User: Which surface does this nanobody cover on its target, an LSM domain-containing protein from Cytophagales?

Target: MGKRLIRIRATELLNNWTSETANRLINAEVNVVFLDGRTLHGRLLNVQNFELSVRDNVGHGHLVPIQTVDEVILDEKAPF

Starting nanobody: QVQLVESGGGSVQAGGSLRLSCAASGNINGNYVFGWFRQGPGKEREGVASIWRGDGRTYYTDSVKGRFTISQDNAKNTIYLQMNSLKPEDTAMYFCAGSEIRPNGGIYTIEKTYWGRGTQVTVSS

Here is the predicted structure of the unmutated complex.
Amino acid sequence: MGKRLIRIRATELLNNWTSETANRLINAEVNVVFLDGRTLHGRLLNVQNFELSVRDNVGHGHLVPIQTVDEVILDEKAPF
Amino acid sequence: QVQLVESGGGSVQAGGSLRLSCAASGNINGNYVFGWFRQGPGKEREGVASIWRGDGRTYYTDSVKGRFTISQDNAKNTIYLQMNSLKPEDTAMYFCAGSEIRPNGGIYTIEKTYWGRGTQVTVSS
Repeated sequence: MGKRLIRIRATELLNNWTSETANRLINAEVNVVFLDGRTLHGRLLNVQNFELSVRDNVGHGHLVPIQTVDEVILDEKAPF
Repeated sequence: QVQLVESGGGSVQAGGSLRLSCAASGNINGNYVFGWFRQGPGKEREGVASIWRGDGRTYYTDSVKGRFTISQDNAKNTIYLQMNSLKPEDTAMYFCAGSEIRPNGGIYTIEKTYWGRGTQVTVSS
């Protein structure tokens, strides 16, 4: 059984913040994919004022401007 | 060190237009995201629009999409906010901000943010 990857573009994060997508993403483990292909893995704490707040695996917080983000990837297991 | 000076605020009737300017000076050789923020009476400061100096990518808060346009003139180190179809709820102190971005541990994060003093926009009904 494969994992389901949910890919959310930066503009989609802004447009849907207070909706179903925001509810799915708050406190989720994500990969933030930057425009140059680099990634940040961590827990997405908030999306506010064009910035992502992400806590990495060692507990450090990061402020990430949305402009540098290509997409955010959530690894959800299939409901089955 | 970076200094930001806003201008262009004032009073206007609903439906009118204003253009805000933010002149940036100092050492702005780094990778910057510039933005306009506003704080209305009794409200928290909120992001209005932002632009990445590098590739010009822009974002807007939903309440201003289609009415406001952020732009930049890199030769003059100036960031603009064209505000059209103004509404009374746009009344606020508008601040320019510049956030320096640096790689940190293989990721891009905000290193520091500089703020202007703000310019008042008042929209009467």

Model: It covers target strands bearing Phe34 and His62 to Pro65, helices bearing Leu14 and Gln67, and nearby loops. Numbering is sequential along each chain, not an antibody scheme. Every structure and outcome here is computed, with no binding measurements behind it.

User: What do I51N and P103H do to the nanobody?

Model: Ile51 in CDR2 grazes target Gln67, and Pro103 in CDR3 has no steady contact. The mutant is predicted to bind more tightly and becomes the template, the design that subsequent substitutions build on. Asn51 still grazes Gln67, His103 brushes target Asp36, and some packing elsewhere is lost, so the contacts don't explain the gain.

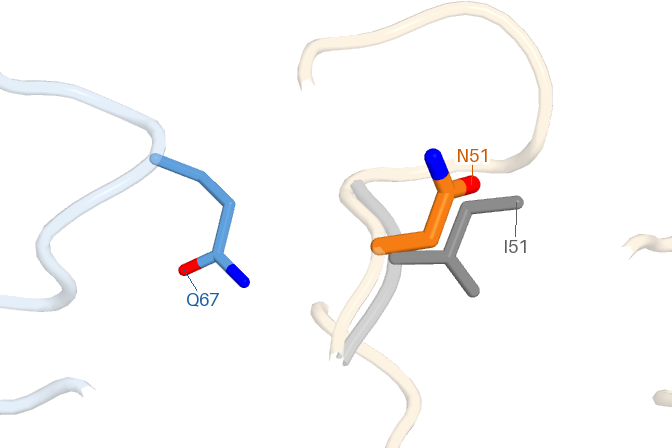
I51N beside target Gln67, with the old side chain gray, the new one orange and target residues blue. Here and below, any dashes link polar atoms that lie close in one sampled model; the text counts only contacts that most of the models share.

User: And I101V?

Model: Ile101 in CDR3 rests on target Pro65. Predicted binding is essentially unchanged, so the template stays. Valine reaches the same proline, suggesting the extra methyl group is dispensable.

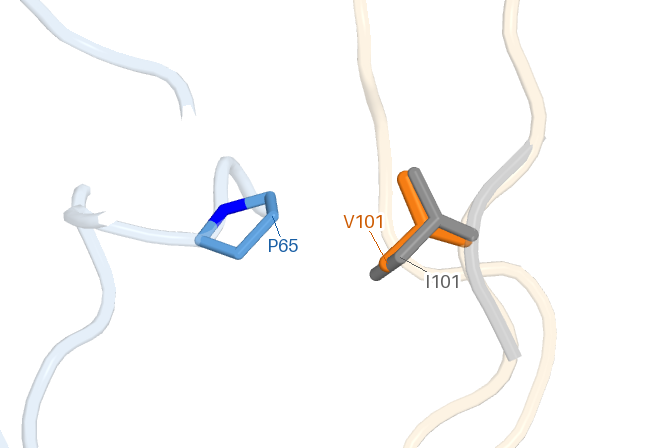
I101V beside target Pro65.

User: What about T109E?

Model: Thr109 in CDR3 packs against target His62. The substitution is computed to be favorable and is kept. Glutamate retains the packing and adds a hydrogen bond to the histidine, the likely source of the gain.

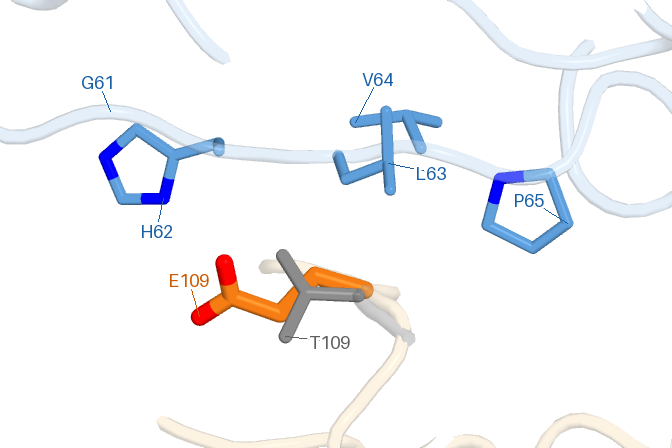
T109E with target Gly61 to Pro65.

User: Suppose N51I, S99E, E109T and E111D come together.

Model: Asn51 grazes target Gln67, Ser99 grazes target Glu51, Glu109 bonds to target His62, and Glu111 has no steady partner. This mutant is predicted to bind more weakly and is dropped. Glu99 puts negative charge near Glu51, while Thr109 loses the histidine bond and the binder's Tyr108 loses its bond to target Asp36. Any of these could contribute.

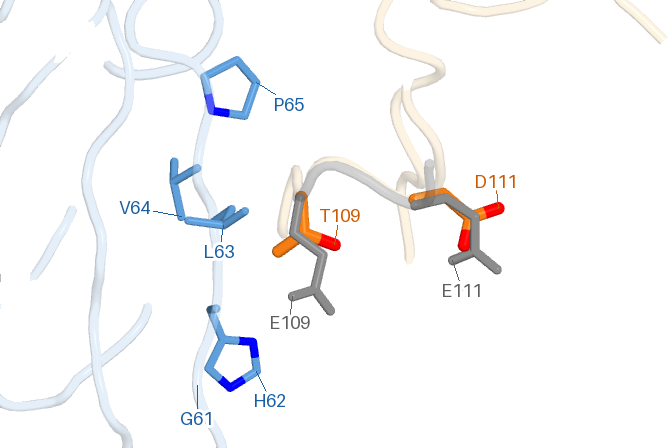
E109T and E111D with target Gly61 to Pro65.

User: How does I110D fare?

Model: Ile110 in CDR3 lies against target Glu51, Leu63 and Pro65, and its backbone hydrogen-bonds to that of Leu63. Predicted binding is far weaker, and no reliable pose emerges. Aspartate probably suits neither the nonpolar patch nor the acidic Glu51.

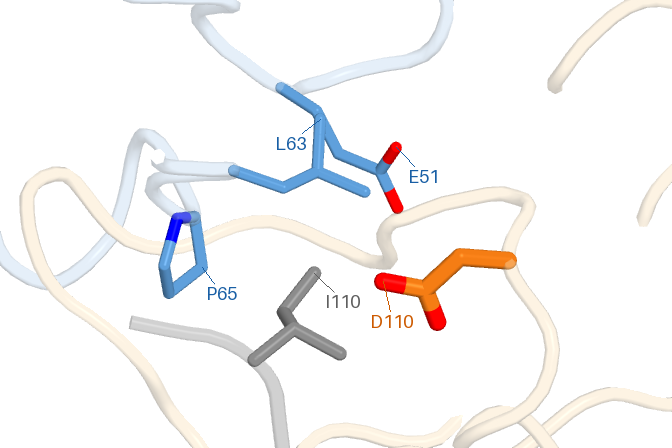
I110D overlaid on the template's pose, with target Glu51, Leu63 and Pro65.

User: What happens with S50N?

Model: Ser50 in CDR2 sits against target Phe50 and hydrogen-bonds to target Gln67. The change is computed to be strongly unfavorable, leaving the binder's placement uncertain. Serine's hydroxyl may offer a bonding geometry that the amide cannot reproduce.

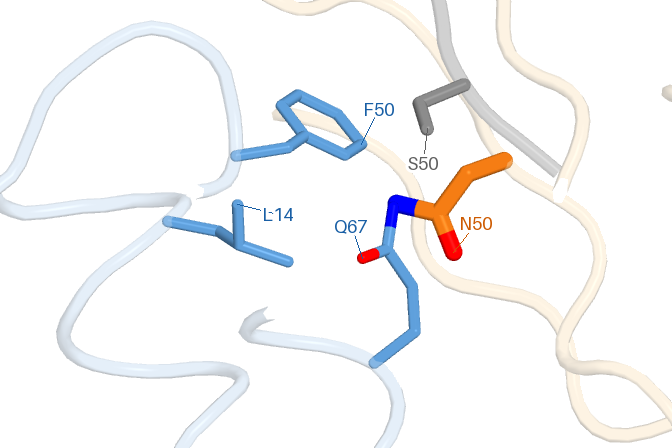
S50N among target Leu14, Phe50 and Gln67.

User: Take N51L, R57G, Y108L and E109F.

Model: Asn51 grazes target Gln67, while Arg57 contacts target Leu35 and Gln67 and bonds to the Val69 backbone. Tyr108 covers target Phe34, Asp36 and Thr68, bonding to Asp36, and Glu109 bonds to target His62. The mutant is predicted to bind much more weakly, with no dependable pose. Removing several hydrogen-bonding side chains at once may be why.

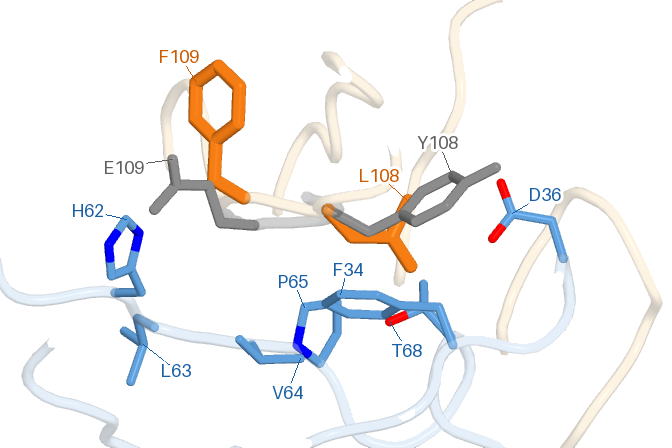
Y108L and E109F overlaid on the template's pose, near target Phe34, Asp36, His62 and Thr68.

User: And H103N?

Model: His103 only brushes target Asp36 and Arg38. The substitution is computed to be neutral and is not adopted. Asparagine makes no steady contact, so those light touches probably matter little.

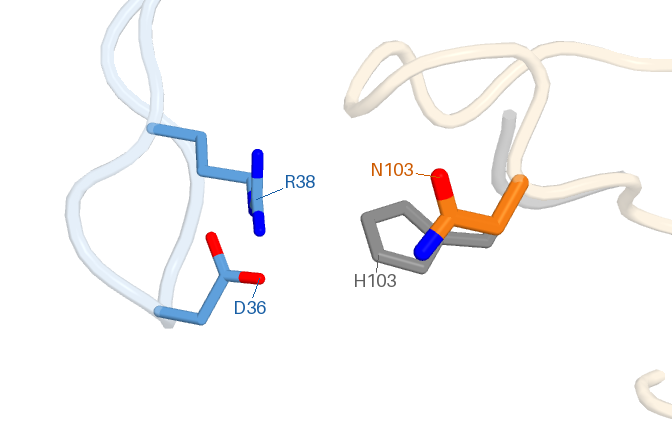
H103N near target Asp36 and Arg38.

User: What does E109H do?

Model: Glu109 packs on and hydrogen-bonds to target His62. Weaker binding is predicted. The new histidine merely skims target Leu63 and Pro65, which supports the idea that the glutamate's bond is useful.

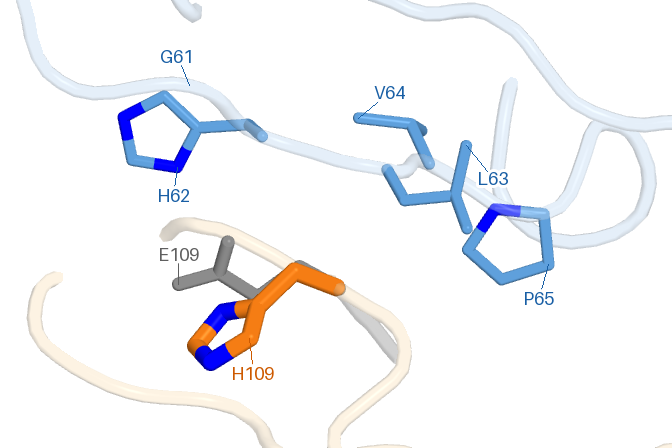
E109H with target Gly61 to Pro65.

User: How about W52Y, S99R, I101V and H103L?

Model: Trp52 in CDR2 lies on target Gln67 and Thr68, Ser99 grazes target Glu51, Ile101 meets target Pro65, and His103 brushes target Asp36 and Arg38. The combination is computed to be favorable, and all four enter the template. Arg99 forms a salt bridge with Glu51 and bonds to the backbone of target Asn49. Leu103 packs on Arg38, Tyr52 keeps Gln67, and Val101 keeps Pro65. Charge pairing is a plausible reason, though no mutant isolates it.

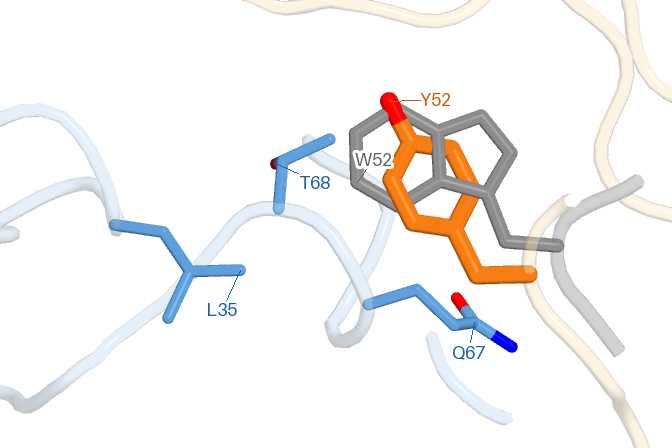
W52Y beside target Leu35, Gln67 and Thr68.

User: Consider S50D, Y59I, Y108K and E109L.

Model: Ser50, Tyr108 and Glu109 bond to target Gln67, Asp36 and His62, respectively. Tyr59 in CDR2 spans target Thr11, Leu14, Phe50, Ile66 and Gln67. The mutant is predicted to bind more weakly. Ile59 misses Thr11 and Ile66, Lys108 makes only glancing contact, and Leu109 packs without bonding, all possible costs. Asp50 keeps the Gln67 bond, so size alone is unlikely to explain S50N.

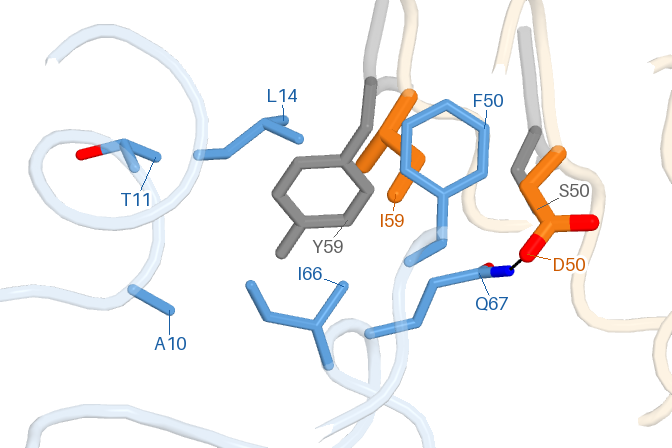
Y59I and S50D with target Thr11, Leu14, Phe50, Ile66 and Gln67.

User: What about Y108I alone?

Model: Tyr108 packs on target Phe34, Asp36 and Thr68, and hydrogen-bonds to Asp36. Replacing it is computed to be highly unfavorable, and no convincing pose is found. Isoleucine lacks both the broad ring and the hydroxyl, which this partly nonpolar, partly acidic spot seems to reward.

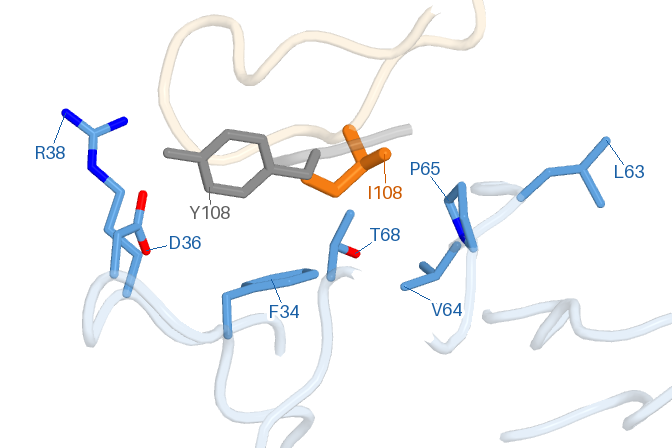
Y108I near target Phe34, Asp36 and Thr68.

User: And S50Q, R57K, I107V and Y108F?

Model: Ser50 bonds to target Gln67, and Arg57 to its backbone while touching target Leu35. Ile107 rests on target Leu40 and His62, and Tyr108 bonds to target Asp36. Much weaker binding is predicted. Gln50, Val107 and Phe108 preserve the packing, but Lys57 loses steady contact and those hydrogen bonds vanish. Packing alone appears insufficient, though the blame cannot be divided.

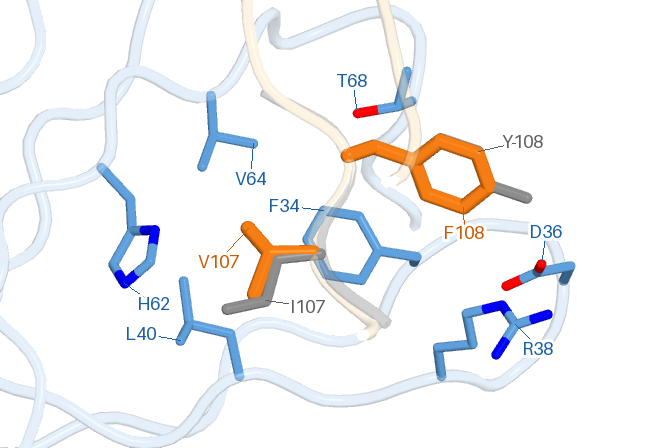
Y108F and I107V with target Phe34, Asp36, Leu40, His62 and Thr68.

User: What comes of E109T with I110K?

Model: Glu109 bonds to target His62, and Ile110 sits on target Glu51, Leu63 and Pro65. The pair is computed to be very unfavorable, with no trustworthy pose. Lysine could in principle pair with Glu51, but taken with I110D, this suggests that position 110 prefers a nonpolar residue. Losing Glu109 may contribute too.

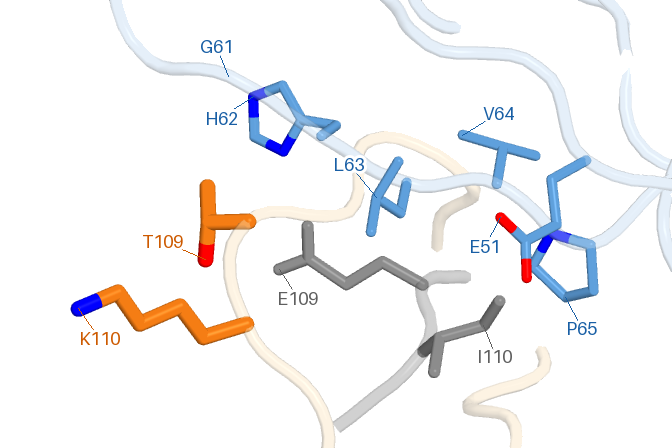
E109T and I110K overlaid on the template's pose, with target Glu51, His62, Leu63 and Pro65.

User: How do V33S, Y52E, I107V and E109S fare?

Model: Val33 in CDR1 and Tyr52 pack on target Gln67, Ile107 lies on target Leu40 and His62, and Glu109 bonds to His62. This mutant is predicted to bind far more weakly. Glu52 and Val107 keep their partners, but Ser33 only grazes Gln67 and Ser109 loses His62. Thinner packing and the missing bond may add up.

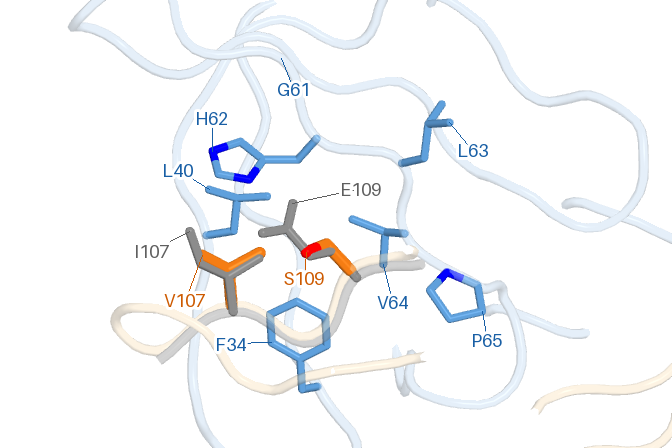
I107V and E109S with target Leu40, His62, Leu63 and Pro65.

User: What about D55N?

Model: Asp55 in CDR2 has no steady contact with the target. The mutant is predicted to bind more tightly and becomes the template. Asn55 hydrogen-bonds to the backbone of target Gln67, probably because its amide can donate a hydrogen where aspartate cannot. The binder's Ser50, Tyr52 and Arg57 gain contacts around target Gln67 and Thr68, although Arg99 loses its bond to target Asn49.

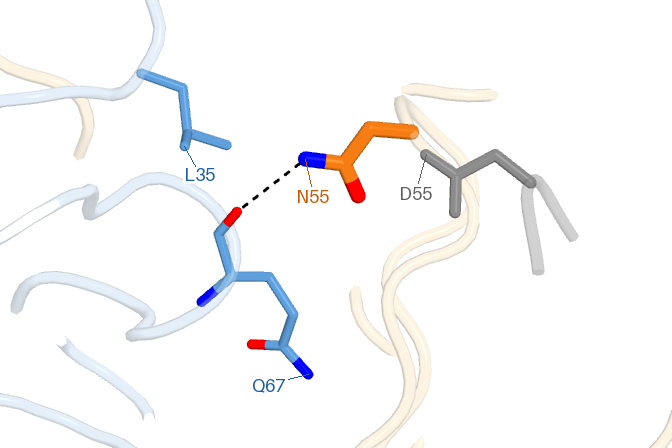
D55N with target Leu35 and Gln67, the old binder overlaid on the new pose.

User: And V33Q, G106D, Y108K and E109I?

Model: Val33 skims target Pro65 and Gln67, and Gly106 in CDR3 skims target Phe34 and Arg38. Tyr108 and Glu109 pack against and bond to target Asp36 and His62, respectively. The set is computed to be strongly unfavorable, and the pose is unresolved. Losing Tyr108 and Glu109 could account for it, so little can be concluded about the other two.

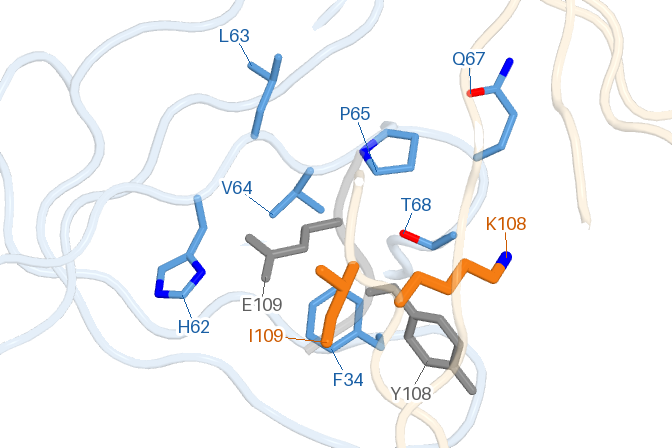
Y108K and E109I overlaid on the template's pose, with target Phe34, His62, Pro65 and Thr68.

User: Which design is best overall?

Model: The template carrying I51N, W52Y, D55N, S99R, I101V, P103L and T109E. It has a confidently modelled interface and is predicted to bind far more tightly than the starting nanobody.

Final nanobody: QVQLVESGGGSVQAGGSLRLSCAASGNINGNYVFGWFRQGPGKEREGVASNYRGNGRTYYTDSVKGRFTISQDNAKNTIYLQMNSLKPEDTAMYFCAGREVRLNGGIYEIEKTYWGRGTQVTVSS

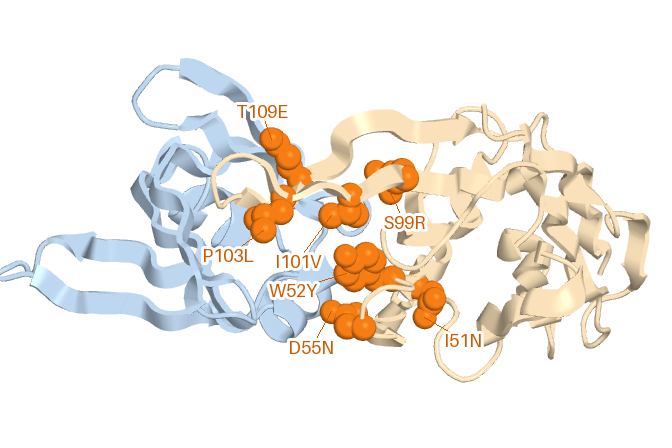
The final complex, target pale blue and binder pale orange, with side chains that differ from the start as orange spheres.

User: So what does this target want from a binder?

Model: In CDR3, the predictions favor nonpolar Ile110 on target Leu63 and Pro65, aromatic Tyr108 across target Phe34 and bonded to Asp36, and Glu109 bonded to target His62. Arg99 opposite target Glu51 looks useful, though it appears only in combination. Position 101 accepts isoleucine or valine.

In CDR2, they favor Ser50 and the hydrogen-bond donor Asn55 at target Gln67. Keeping Tyr59's broad packing and Arg57's reach to target Leu35 also seems prudent, on evidence from combined substitutions.

The predictions argue against charge at binder position 110, asparagine at 50, losing the tyrosine at 108 or the glutamate at 109 and, less certainly, an acidic residue facing target Glu51.